# Mutating a minibinder against a Rothia DUF6318 protein

The target is a DUF6318 family protein from Rothia.

Target sequence: PEEGYREKSIEGIRKTMDAWVKWTNYGIQVGDFTESRKYISSNFESELKGYKSFEDLYKRGGWIIDGIDNYVADGNPWSEDGETYFWKAYREWNYITLVEPTGEWHRDVNIQKDNDTWKFEFKYSDSSWKIVGCEQVDD

Starting binder sequence: MSYEERFREAAQRRLDMVEAVFGAPAGEAEPERAEEIRELKELFSREITETAERFGERLRRELA

All structures and outcomes here are computed rather than measured, with each mutation judged by how a model rates the predicted interface.

## Trial 1

What does A10F, in the binder's first helix, do to the starting design?

Prediction: A10F makes a poorer predicted binder and is dropped. The alanine rests against target V30, and the phenylalanine keeps that contact while also reaching target Y58. The extra contact does not explain the decline, though the ring may be too bulky here.

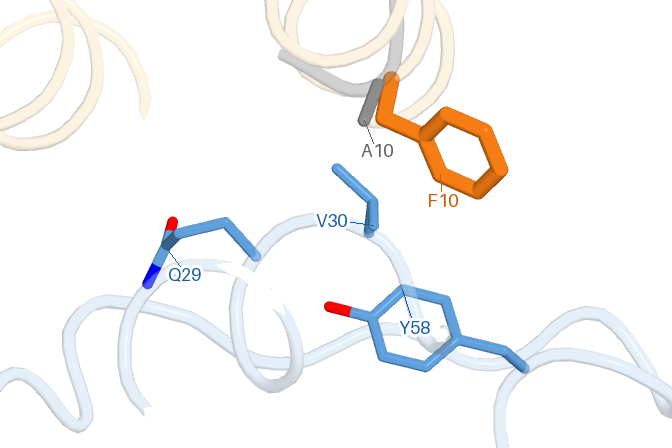
A10F, with the old side chain in gray, the new one in orange, and target Q29, V30 and Y58 in blue. Here and below, any dashes link polar atoms that lie close in one sampled model; the text follows the consensus of the predictions, so the two can differ.

## Trial 2

How does M17R, further along the first helix, fare?

Prediction: The calculation favors M17R, which becomes the working design. Like methionine, arginine lies against target W63, and it adds a hydrogen bond to the backbone of target G61. Binder R14 also trades a hydrogen bond with target Y58 for one with Q29, while binder R6 loses its packing against target D32. It is unclear which of these shifts matters.

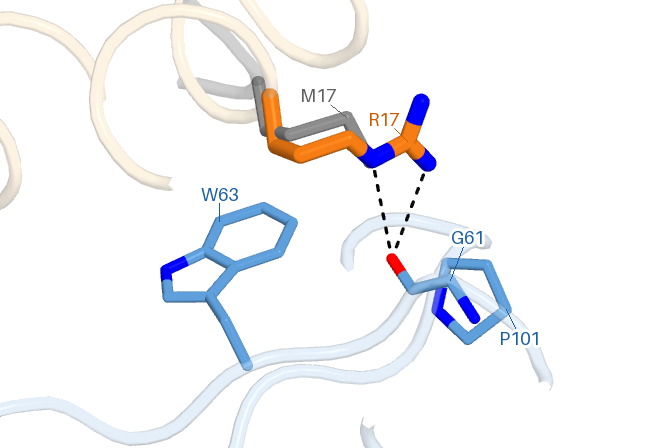
M17R beside target G61, W63 and P101.

## Trial 3

What happens when F55N puts a small polar residue in the second helix?

Prediction: The modelled interface deteriorates with F55N, so F55 stays. Its ring lies across target N25, Y26 and I68, whereas asparagine only grazes I68. Contacts shift on the first helix too: binder Y3 gives up target W23 and E35 for K22, and binder A10 leaves target V30. The large nonpolar ring probably helps seat this end of the binder.

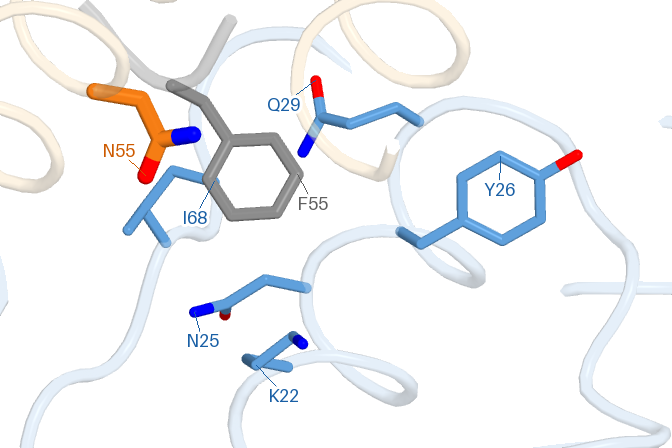
F55N with target N25, Y26, Q29 and I68.

## Trial 4

Does R14K, exchanging one positive side chain for another in the first helix, make a difference?

Prediction: R14K scores above the working design and is carried forward. Lysine retains arginine's hydrogen bonds to target Q29 and to the backbones of Q29 and I64, as well as its contact with W63. It stops packing against Q29 but now touches target Y58 and hydrogen bonds to it. Its compact charged tip may fit this cluster of oxygen atoms better than arginine's broad, flat one.

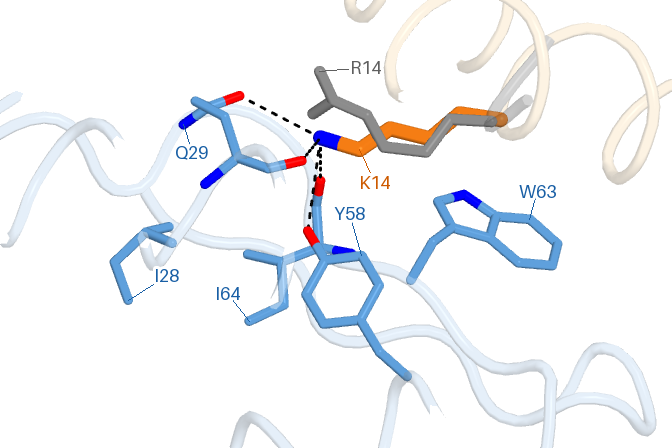
R14K among target Q29, Y58, W63 and I64.

## Trial 5

What comes of shortening an acidic side chain near the end of the second helix with E62D?

Prediction: E62D scores about level with the working design and is not kept. Both residues sit against target K22, so the exact reach of the acid appears unimportant.

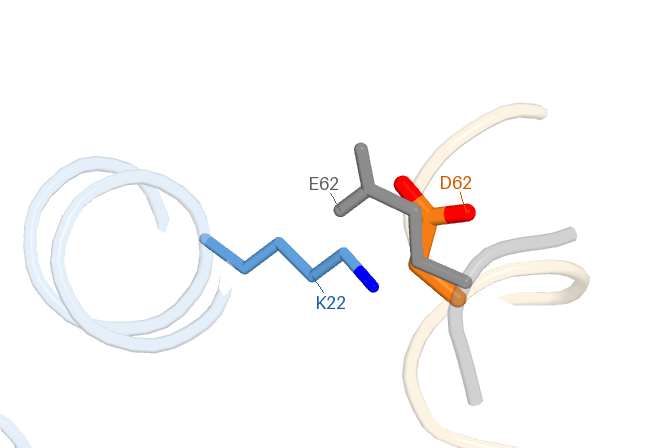
E62D next to target K22.

## Trial 6

How does the design respond to Y3P at the start of the first helix?

Prediction: Y3P leaves predicted binding essentially unchanged, and Y3 remains. Proline still meets target W23 and Y26 but cannot make tyrosine's hydrogen bond to E35. Binder R6 gains a salt bridge with target D32, which may compensate. Proline is also generally easier to accommodate in a helix's first turn than in its middle.

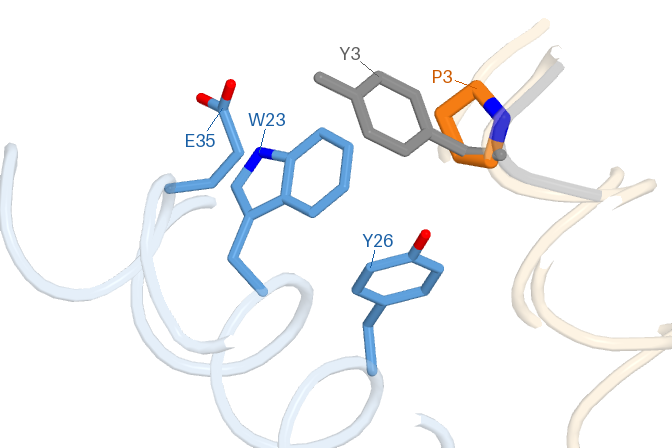
Y3P with target W23, Y26 and E35.

## Trial 7

What is the effect of R54E, a charge reversal in the second helix?

Prediction: The calculation has no clear preference about R54E, so R54 is retained. Arginine forms a salt bridge with target D66, while glutamate makes no lasting contact with the target. The bridge seems to contribute little, as is common for charge pairs exposed to water.

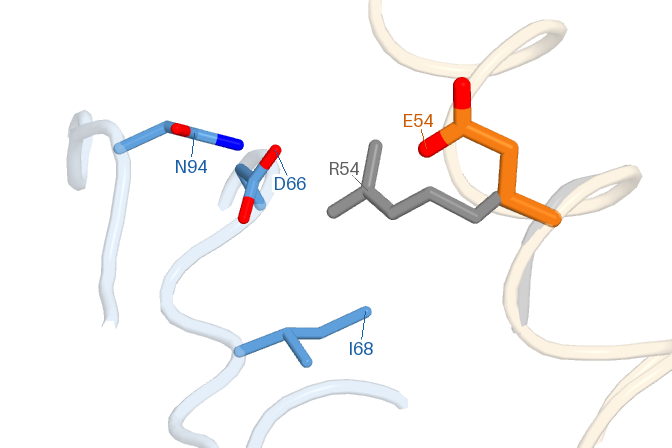
R54E near target D66, I68 and N94.

## Trial 8

Does L43S, which makes a second-helix residue smaller and polar, change anything?

Prediction: By the model, L43S is about as likely to bind as the working design, and it is set aside. Leucine only brushes target R107 and serine has no consistent partner, so there is probably little to lose.

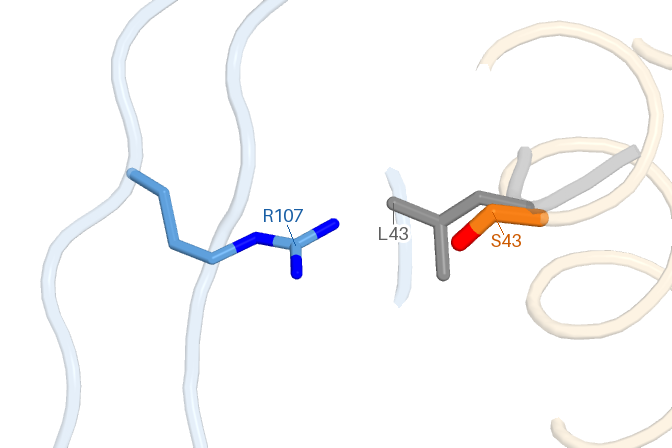
L43S beside target R107.

## Trial 9

What does an aromatic ring at the end of the second helix, L63Y, bring?

Prediction: The modelled interface holds steady with L63Y, which is not adopted. Tyrosine covers target K22 and W23 just as leucine does, suggesting that either will serve. Elsewhere, binder F7 gains contact with target V30, and binder K14 loses a hydrogen bond to target Q29.

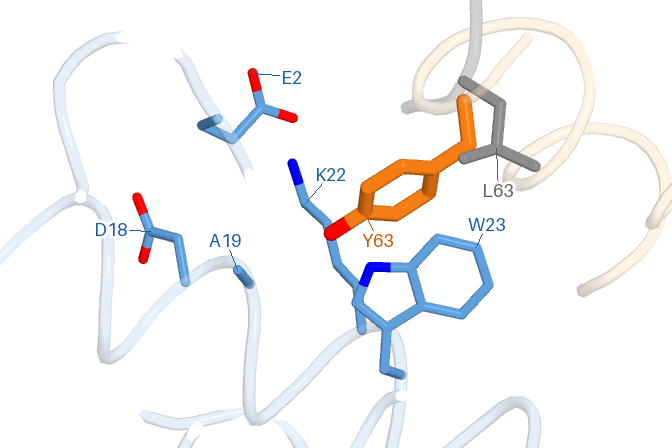
L63Y with target K22, W23 and their neighbors.

## Trial 10

How does P25L, at the far end of the first helix, turn out?

Prediction: P25L gives a better predicted binder and joins the working design. Proline has no persistent target contact, whereas leucine lightly touches target T102 and G103. Binder K14 also comes to rest against target Q29. These modest contacts hardly explain the gain, and removing proline's backbone constraint may play a part.

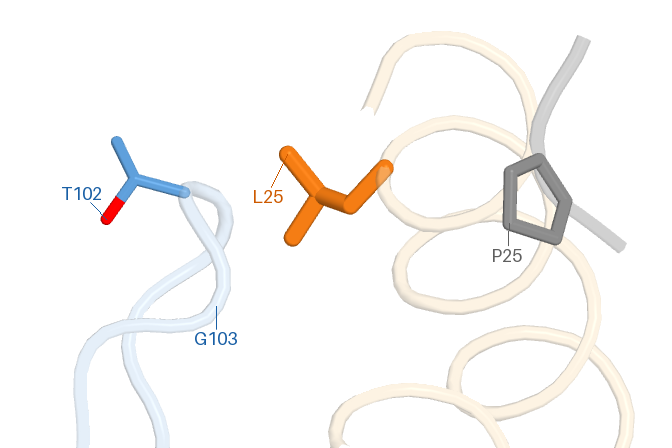
P25L near target T102 and G103, with the old binder superimposed on the new pose.

## Trial 11

What follows from R6K, which preserves the charge early in the first helix?

Prediction: R6K is neither favored nor disfavored, and R6 stays. In the working design, arginine only skims target Y26, V30 and D32, and lysine skims the first two. Neither appears to carry much of the interface.

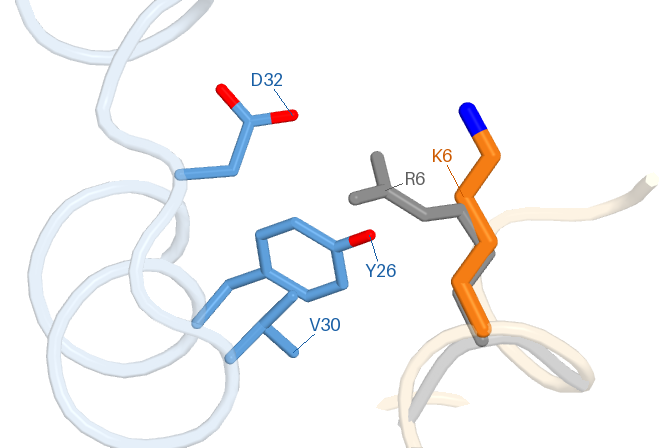
R6K alongside target Y26, V30 and D32.

## Trial 12

What if V21Q gives the binder's first helix a longer, polar side chain?

Prediction: V21Q scores below the working design and is discarded. Valine sits on target W63; glutamine instead contacts G103 and hydrogen bonds to the backbones of target E100 and P101. Binder F22 also loses W63, although binder I48 gains it. The new hydrogen bonds apparently do not repay the disturbed nonpolar packing around this tryptophan.

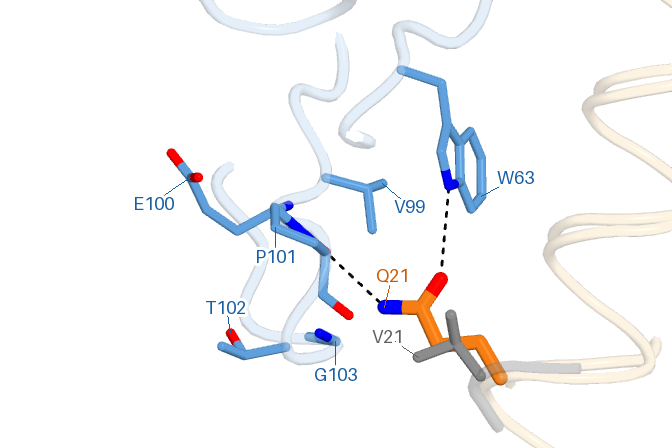
Binder V21Q with target W63, E100, P101 and G103.

## Trial 13

How does T51I, a nonpolar substitution in the second helix, compare?

Prediction: T51I is a comparable predicted binder, so T51 is left in place. Isoleucine keeps threonine's contact with target D66 and adds I68, while binder K14 stops packing against target Q29. These changes may cancel, or each may be minor.

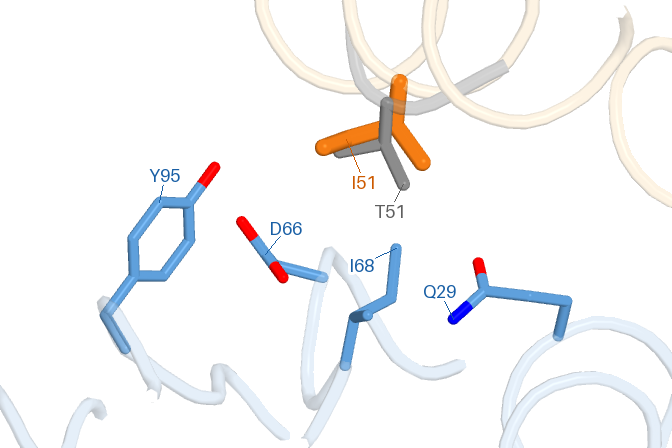
T51I near target Q29, D66, I68 and Y95.

## Trial 14

What does enlarging a first-helix ring with F22W do?

Prediction: F22W is less likely to bind, by the model, and F22 is retained. Both rings contact target W63, V99 and G103, but with tryptophan, binder V21 loses W63 and binder K14 no longer packs against target Q29. The larger ring may crowd its neighbor away from W63, echoing the disturbance seen with V21Q.

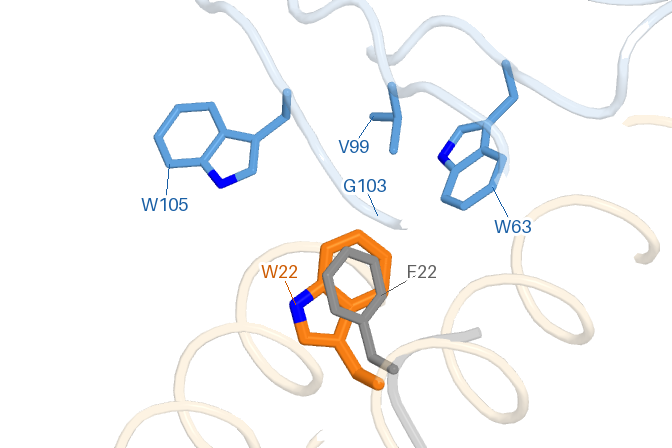
F22W among target W63, V99, G103 and W105.

## Trial 15

Does reversing the charge late in the second helix with R58E matter?

Prediction: R58E scores much the same as the working design and is not taken forward. Arginine has only glancing contacts with target V21, N25, I68, D69 and N70, and glutamate has none that persist. The position looks peripheral.

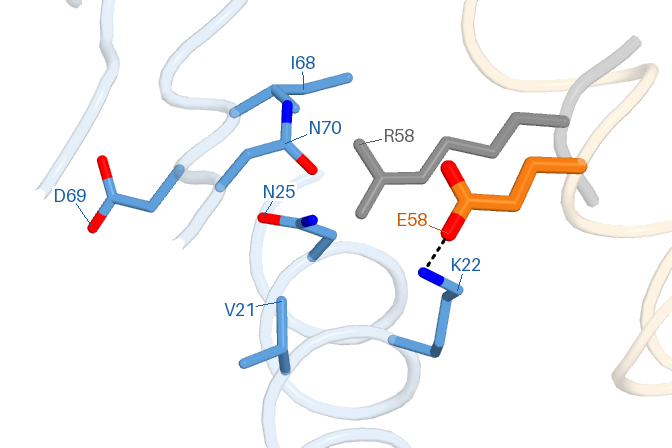
R58E with target V21, N25, I68, D69 and N70.

## Trial 16

What happens when R17L makes this first-helix position nonpolar again?

Prediction: R17L leaves the modelled interface about as good as before, and R17 stays. Leucine keeps the contact with target W63 but loses the hydrogen bond to the G61 backbone, and binder K14 loses its packing against target Q29. That hydrogen bond thus seems dispensable here, which cautions against crediting it for the gain from M17R.

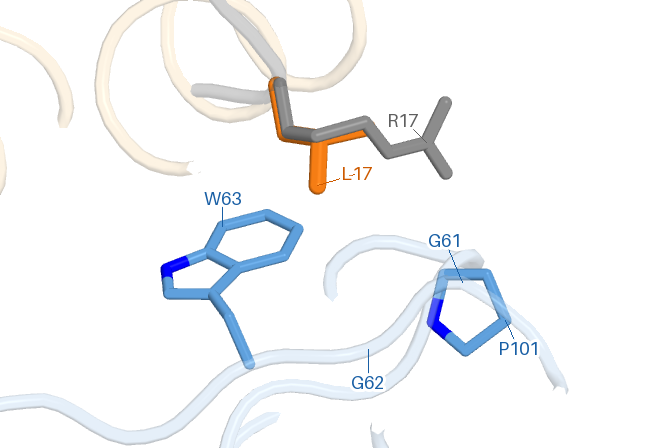
R17L beside target G61, G62, W63 and P101.

## What does this target want from a binder?

The best design combines M17R, R14K and P25L and is a far better predicted binder than the starting one.

Final binder sequence: MSYEERFREAAQRKLDRVEAVFGALAGEAEPERAEEIRELKELFSREITETAERFGERLRRELA

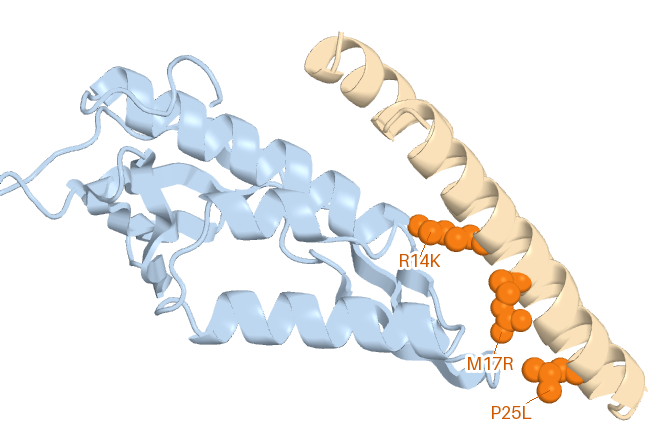
The final complex, with the target in pale blue, the binder in pale orange, and the side chains from R14K, M17R and P25L as orange spheres.

The predictions favor close nonpolar packing around target W63, supplied by binder V18, V21 and F22, with either arginine or leucine at position 17. Beside this patch they prefer lysine to arginine at binder position 14, where it hydrogen bonds to target Q29, Y58 and I64. They also favor a small residue at position 10, leucine over proline at 25, and phenylalanine at 55 against target N25, Y26, Q29 and I68.

Binder L40, F44 and I48 cover target I65, T97 and W105, and binder E47 pairs with target R107, but these positions are untested. The mutations tried at binder positions 3, 6, 43, 51, 54, 58, 62 and 63 make little predicted difference, even when they reverse a charge.

The calculation disfavors added bulk at binder positions 10 and 22, and polar amides in place of V21 or F55. An extra contact or hydrogen bond is no assurance of better predicted binding, particularly when it comes at the expense of the packing around target W63.